Target, an SDR family oxidoreductase from Streptomyces (possibly one domain of it): MTAPPLSGLRAVVTGGASGIGLAVARMLDAHGVAVAVLDRNADAVPGTLTALRADVGDDASVREAVGAAAATLGGIDILVNNAGIGAAGTVEDNPDDQWHDVLDVNVLGVVRTTRAALPPL

Starting nanobody (VHH): QVQLVESGGGLVQAGGSLRLSCTASGRTSGITAVAWFRQAPGKERDRVSAIVLNTGSSWYHDSVKGRFTISRDNAKNTVYLQMNSLKPEDTAVYYCAALDSSRRSRGGELNYWGQGTQVTVSS

In silico complex, binder last:
């Protein structure tokens, strides 16, 4: 096969500088997908992948990064919402503002990223 | 208002090199990405390479990977495309285009375009 089934598609992976996100980004890249990684730690992204600094908790940051990813890749076909944070501890020890942070990143972060990506999708 | 001016095109033999420049002027502070396109006669315009200005991260079309290098000099508001190991198939008018993130754009649409510079690669 000279052209894999995914070749030529363009993907954005949030939280792609490490862990599962990076593994996803590398797998997509190996299948011929043009991949942009959005991460707070853009410097940790391997040089073979397109890196954009983004904080999914910040709507302006997400709009700028998703727009630049779309402009760089020529559009977006795939969005992987992988960015997230956890709250260590027990229910009785974690204050409400910590839970608000988790919901903001893990839930609203998906909304922000998806909203920004709708025009190029 | 942003104006983009390409330079560095010309005639070169196959296997040779050229360096294109794209210099931005005007209200450039919102420019976050720059891309190079090329259009050969009778063909559609193709994206060749792009760079994210604040990270330096770059993208290349498979047909130019390993031969072309995009780079930036933010102090001069200039993006470069170093084209090595040129082939006759690289013959085209090359355009630079820029994204202004302070403006709305539609999926992959770039806000500003240069007038183009001709690159001709002879056998």
């Amino acid at each position: 096969m000279t052209a894999p089934p995914l070749s030529g598609l363009r993907a954005v992976v949030t939280g792609g500088a490490s862990g599962i996100g990076l593994a996803v980004a590398r797998m997509l890249d190996a299948h011929g997908v043009a991949v942009a990684v959005l991460d707070r730690n853009a410097d940790a992204v391997p040089g073979t992948l397109t890196a954009l600094r983004a904080d999914v908790g910040d709507d302006a940051s997400v709009r700028e990064a998703v727009g630049a990813a779309a402009a760089t890749l020529g559009g977006i076909d795939i969005l992987v919402n992988n960015a997230g944070i956890g709250a260590a501890g027990t229910v009785e020890d974690n204050p409400d503002d910590q839970w608000h942070d988790v919901l903001d990143v893990n839930v609203l972060g998906v909304v922000r990223t998806t909203r920004a990506a709708l025009p190029p999708l | 208002q942003v104006q983009l001016v390409e330079s560095g095109g010309g005639l070169v033999q196959a296997g040779g090199s050229l360096r294109l420049s794209c210099t931005a002027s005007g209200r450039t502070s919102g420019i976050t990405a720059v891309a190079w396109f090329r259009q050969a006669p009778g063909k559609e315009r193709d994206r060749v390479s792009a760079i994210v200005l604040n990270t330096g991260s770059s993208w290349y079309h498979d047909s130019v990977k390993g031969r072309f290098t995009i780079s930036r000099d933010n102090a001069k508001n200039t993006v470069y495309l170093q084209m090595n190991s040129l082939k006759p198939e690289d013959t085209a008018v090359y355009y630079c285009a820029a994204l202004d993130s302070s403006r709305r754009s539609r999926g992959g649409e770039l806000n500003y375009w240069g007038q183009g510079t001709q690159v001709t690669v002879s056998s």

The site on the target comprised a helical stretch from Glu64 to Leu73, a strand from Thr50 to Arg53, and nearby loop residues including Gly74, Pro119 and Pro120. Residues are numbered sequentially along each chain, without an antibody scheme. All structures and binding changes came from a structure prediction model's assessment of each variant, and none was measured.

## Mutant 1: S57N and L99Y

The binder's Ser57, in CDR2, lay against target Thr50 and Ala51 and hydrogen-bonded to the Ala51 backbone. Its Leu99, in CDR3, rested on target Ala68 and Ala71. With S57N and L99Y together, predicted binding was reduced, and the starting design remained the running best. The model could not place the mutant reliably, and neither mutation could be singled out.

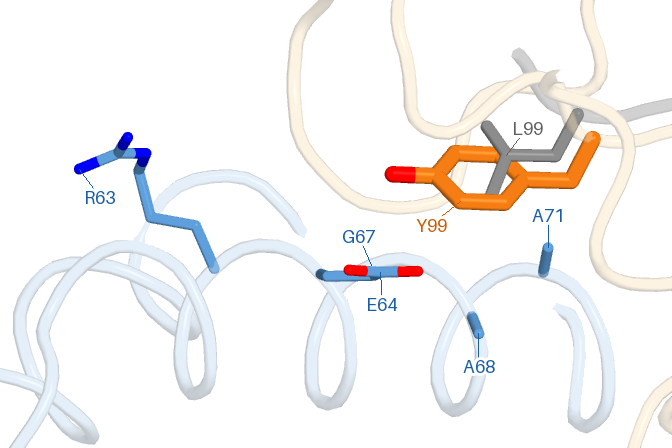
L99Y near target Glu64, Gly67, Ala68 and Ala71, with the old side chain gray, the new one orange and target residues blue. Dashes in these pictures mark polar contacts in a single prediction; the discussion ignores those that don't recur across predictions.

## Mutant 2: S58N

S58N replaced a CDR2 serine that only grazed target Thr50. The mutant was a poorer predicted binder and was dropped. Its placement was uncertain, and so faint an original contact did not explain the loss.

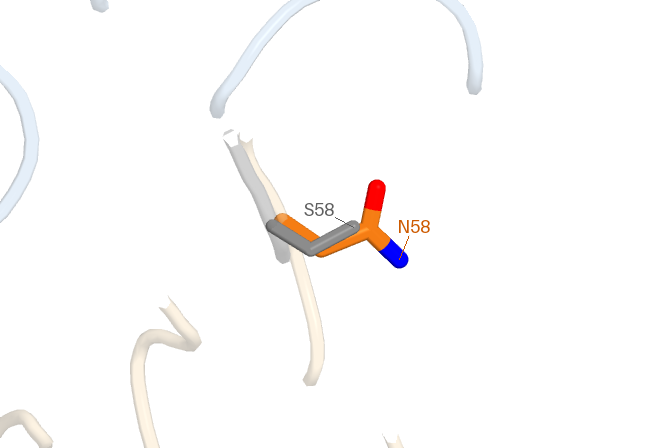
S58N, with no target residue near enough to be drawn.

## Mutant 3: A33V

A33V enlarged a CDR1 alanine that just reached target Thr72. The modelled interface improved, making this the running best. Val33 lay against target Ala68 and Ala71, although binder Thr32 lost contact with target Glu64, and binder Leu110 with Ala71. Valine's extra methyl groups probably filled space over the helix's small, nonpolar side chains.

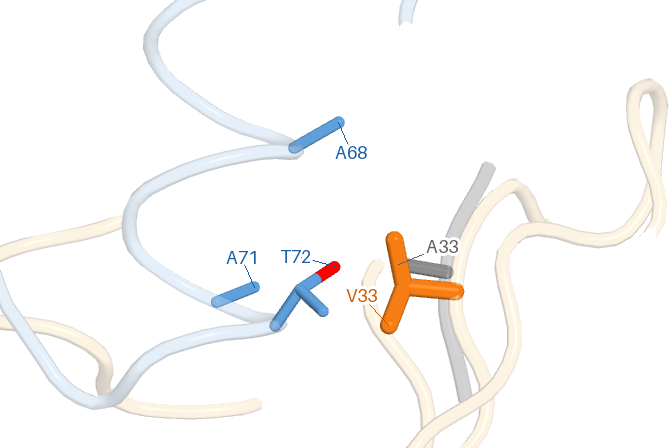
A33V beside target Ala68, Ala71 and Thr72.

## Mutant 4: V52S and S57R

In CDR2, V52S replaced a valine that leaned on target Leu52, and S57R replaced the serine bonded to the target's Ala51 backbone. The pair was far less likely to bind, by the model, and was discarded. No dependable complex emerged. Lost hydrophobic contact, crowding of the strand by arginine, or both could have been responsible.

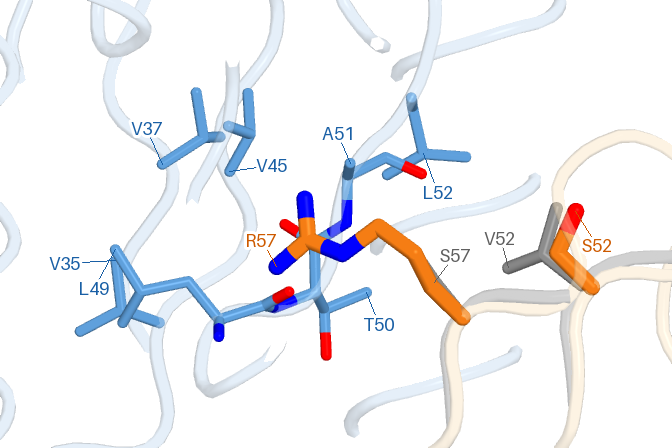
V52S and S57R laid onto the earlier design's pose, near target Leu49, Thr50, Ala51 and Leu52.

## Mutant 5: G107N

G107N added a side chain to a CDR3 glycine that brushed target Pro119 and Pro120. Predicted binding was essentially unchanged, so glycine stayed. Asn107 skimmed the same prolines and target Gly74, contacts apparently too light to matter.

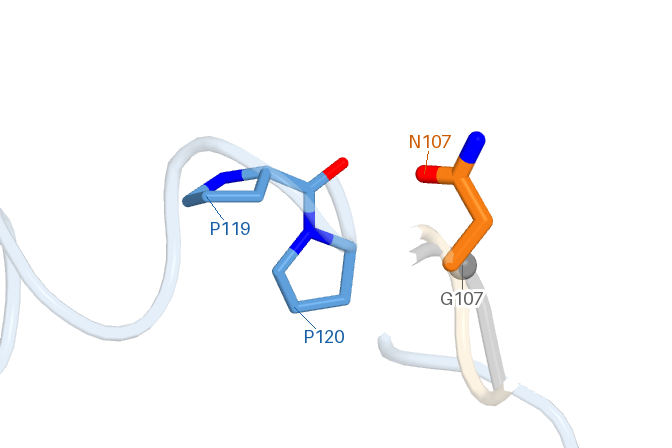
G107N beside target Pro119 and Pro120.

## Mutant 6: L99F

L99F put an aromatic ring in place of the binder leucine on target Ala68 and Ala71. The result was a better predicted binder and became the running best. Phe99 kept both alanines and extended to target Gly67, while binder Val33 gained contact with target Thr72. Glycine and alanine leave a helix surface open, which plausibly suited a broad, flat ring.

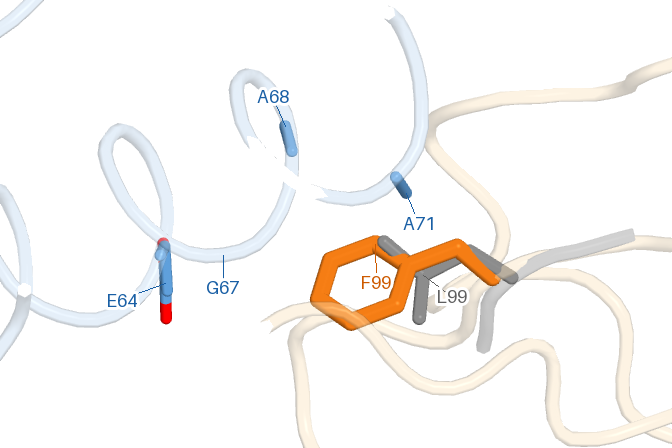
L99F beside target Glu64, Gly67, Ala68 and Ala71.

## Mutant 7: S58A

S58A removed the hydroxyl from the binder serine at the edge of target Thr50. Predicted binding held level, and the mutation was not kept. Ala58 made the same marginal contact, suggesting that the hydroxyl contributed little.

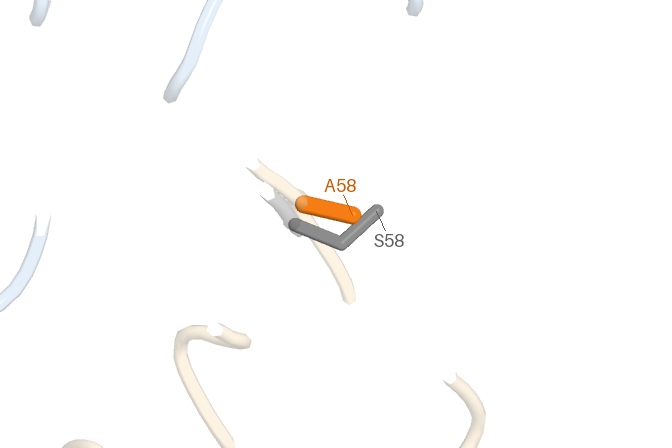
S58A, with no target residue within drawing range.

## Mutant 8: F99K

F99K exchanged the binder's ring over target Gly67, Ala68 and Ala71 for a flexible, charged chain. It was predicted to impair binding, and Phe99 stayed. Lys99 reached Gly67 and Ala71 but not Ala68. Binder Thr32 regained target Glu64, and binder Ser58 formed a backbone hydrogen bond with target Thr50, but these evidently did not offset poorer coverage of the nonpolar patch.

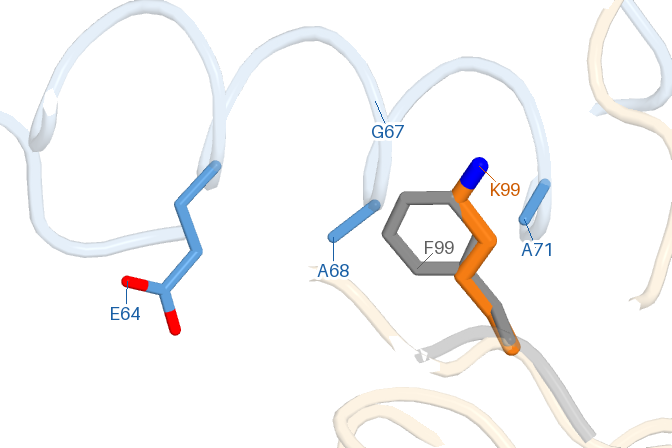
F99K beside target Glu64, Gly67, Ala68 and Ala71.

## Mutant 9: V33T

V33T swapped a methyl for a hydroxyl on the binder valine touching target Ala68, Ala71 and Thr72. The modelled interface deteriorated, so valine was retained. Thr33 lost Ala68, and the binder's framework Arg47 lost target Gly74, while binder Thr32 and Ser57 picked up target Glu64 and Ala51, respectively. Since threonine resembles valine in shape, the position probably needed nonpolar character.

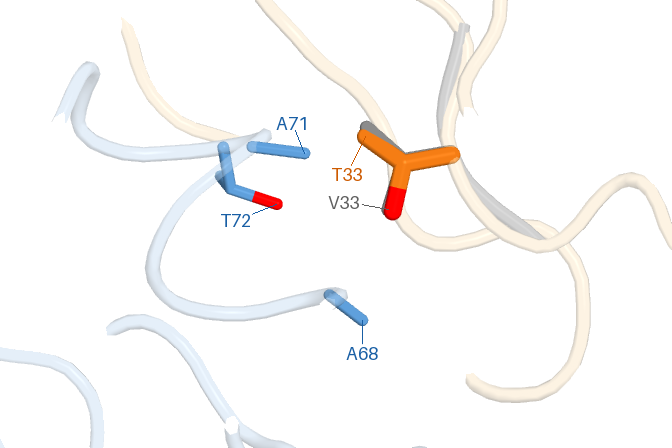
V33T beside target Ala68, Ala71 and Thr72.

## Mutant 10: N54G and F99L

N54G removed a CDR2 side chain that lightly touched target Arg53, and F99L restored leucine in place of the ring on target Gly67, Ala68 and Ala71. Predicted binding hardly moved, and the running best stood. Gly54 had no consistent target contact, and Leu99 gave up Gly67. Either phenylalanine's advantage was modest or Gly54 compensated for its loss.

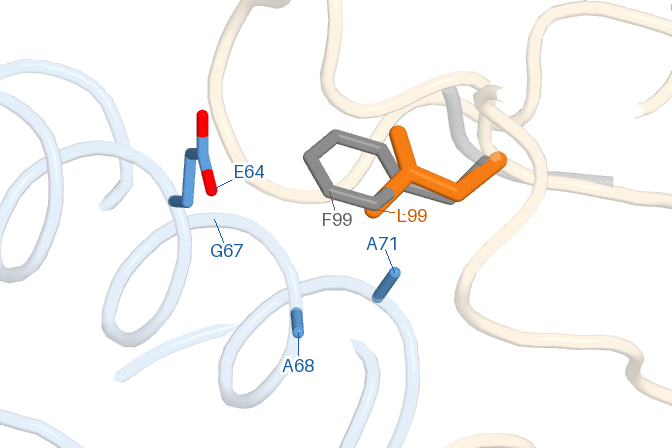
F99L beside target Glu64, Gly67, Ala68 and Ala71.

## Mutant 11: R106P

R106P replaced a CDR3 arginine that glanced off target Pro119. The mutant was about as likely to bind, by the model, and was set aside. Pro106 settled against Pro119, and binder Thr55 against target Ala51. Closer contact with this target loop seemed to offer little.

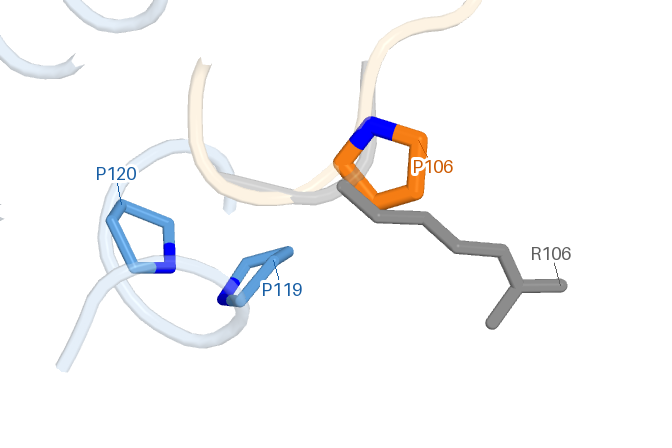
R106P beside target Pro119 and Pro120.

## Mutant 12: S57Q and F99K

S57Q lengthened the binder serine at target Thr50 and Ala51, while F99K again replaced the ring on target Gly67, Ala68 and Ala71. Predicted binding fell sharply, and neither mutation was kept. The model found no convincing arrangement. Because F99K alone had cost less, Gln57 probably added harm, perhaps by being too long to fit against the strand.

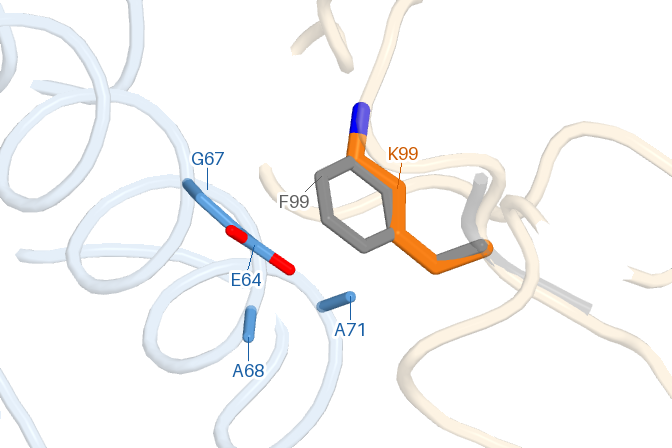
F99K near target Glu64, Gly67, Ala68 and Ala71.

## Mutant 13: V52Q and F99Q

V52Q and F99Q put polar amides in place of the binder valine on target Leu52 and the phenylalanine on target Gly67, Ala68 and Ala71. This was a much poorer predicted binder, and it was rejected. Its position on the target was unresolved. Both mutations probably weakened hydrophobic contact, though their shares could not be separated.

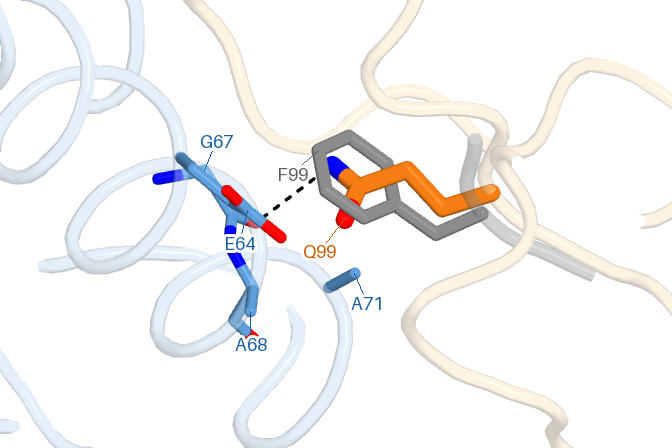
F99Q near target Glu64, Gly67, Ala68 and Ala71.

## Mutant 14: V33S

V33S placed a small polar residue where the binder's valine met target Ala68, Ala71 and Thr72. Binding was predicted to weaken, and Val33 remained. Ser33 hydrogen-bonded to Thr72 but left both alanines, while binder Thr55 and Ser57 moved against target Ala51. The bond apparently could not replace nonpolar coverage, consistent with valine also outperforming alanine and threonine.

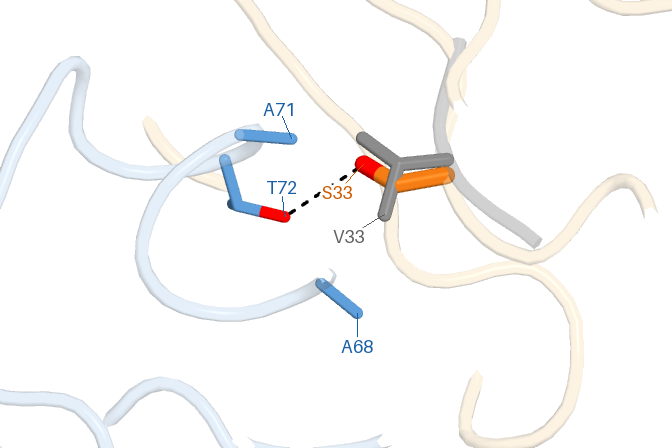
V33S beside target Ala68, Ala71 and Thr72.

## Mutant 15: N54D and S101A

N54D gave a negative charge to the binder residue skirting target Arg53, and S101A trimmed a CDR3 serine lying against target Glu64. Together they improved predicted binding, and both entered the running best. Asp54 formed a salt bridge with Arg53, Ala101 kept the Glu64 contact, and binder Thr55 closed in on target Ala51. Charge pairing was a plausible reason, but neither mutation was tested alone.

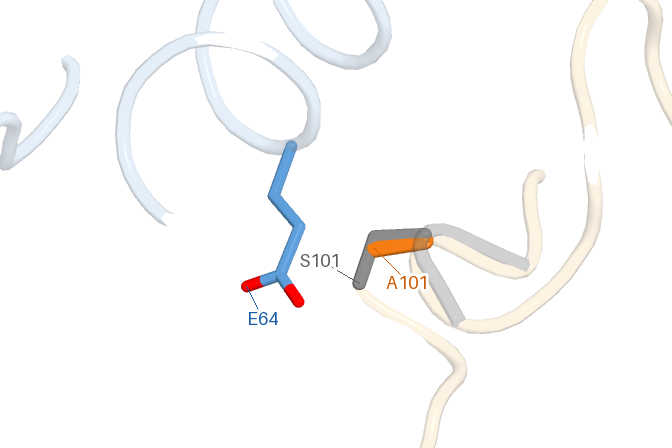
S101A beside target Glu64.

## Mutant 16: V34I and S58A

V34I enlarged a CDR1 valine with no persistent target contact, and S58A again shortened the binder serine near target Thr50. The modelled interface was no better or worse, and neither was adopted. Ile34 stayed clear of the target and Ala58 only grazed Thr50, as befitted peripheral positions.

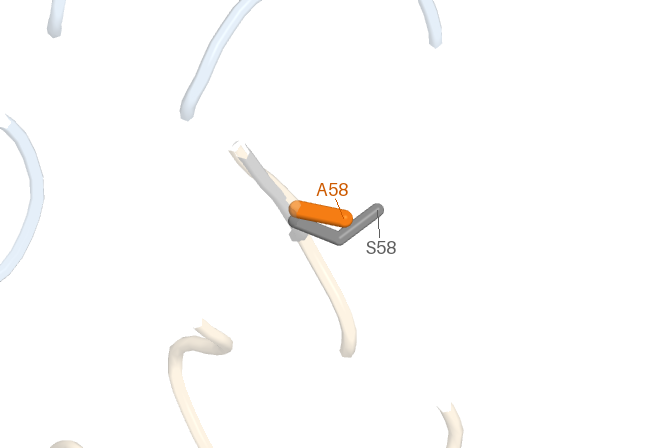
S58A, with no target residue close enough to appear.

## Mutant 17: T55I

T55I replaced a CDR2 threonine that touched target Ala51 and hydrogen-bonded to its backbone. Predicted binding stayed about the same, so threonine was kept. Ile55 still touched Ala51 but lacked the bond, and the salt bridge from binder Asp54 to target Arg53 disappeared. Binder Ser57 shifted its side-on contact from target Thr50 to Ala51, binder Ser58 gained a backbone hydrogen bond with Thr50, and binder Arg47 met target Leu73. Gains and losses may have balanced.

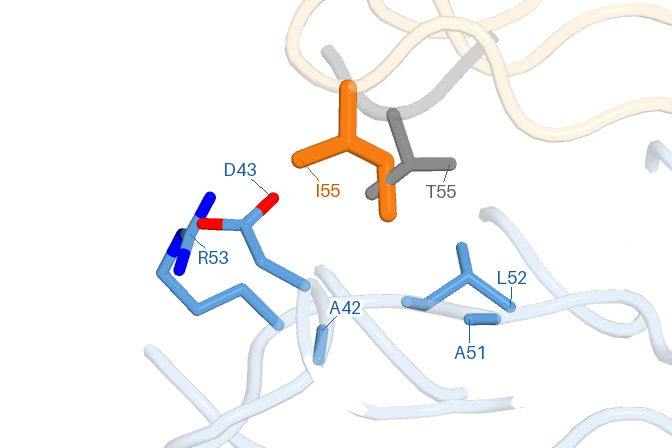
T55I near target Ala51, Leu52 and Arg53.

## The final design

The best design overall was mutant 15, carrying A33V, N54D, L99F and S101A. It was a far better predicted binder than the start, with a moderately confident modelled interface.

Final sequence: QVQLVESGGGLVQAGGSLRLSCTASGRTSGITVVAWFRQAPGKERDRVSAIVLDTGSSWYHDSVKGRFTISRDNAKNTVYLQMNSLKPEDTAVYYCAAFDASRRSRGGELNYWGQGTQVTVSS

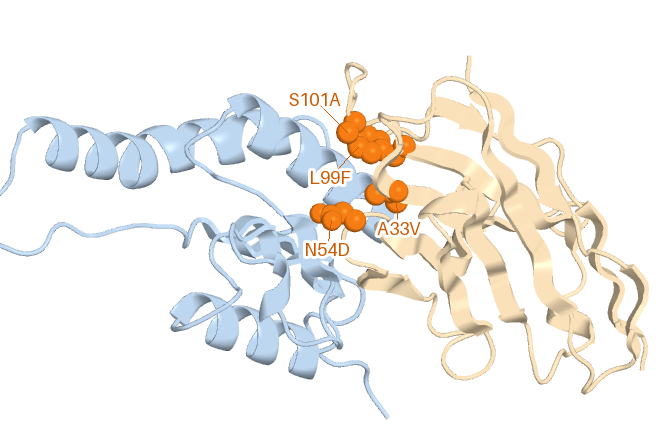
The final complex, with the target pale blue, the binder pale orange and side chains that differ from the start as orange spheres.

## What the target wanted

The predictions favored nonpolar coverage of the target helix at Gly67, Ala68, Ala71 and Thr72, using valine at binder position 33 and phenylalanine, or perhaps leucine, at 99. Threonine or serine at 33 and lysine at 99 were choices to avoid. Binder Arg47, Ala50 and Trp59, never varied, met the target's Ala71 backbone, Thr72 and Leu73, respectively.

Along the target strand, the model favored keeping binder Val52 against Leu52 and a small Ser57 bonded to the Ala51 backbone. Polar replacements at 52 and larger ones at 57 fared badly, though always alongside another mutation. Binder Asp54 opposite target Arg53 and Ala101 against target Glu64 were favored as a pair. The mutations tried at binder positions 34, 55, 106 and 107 made little predicted difference, while position 58 tolerated alanine but not asparagine.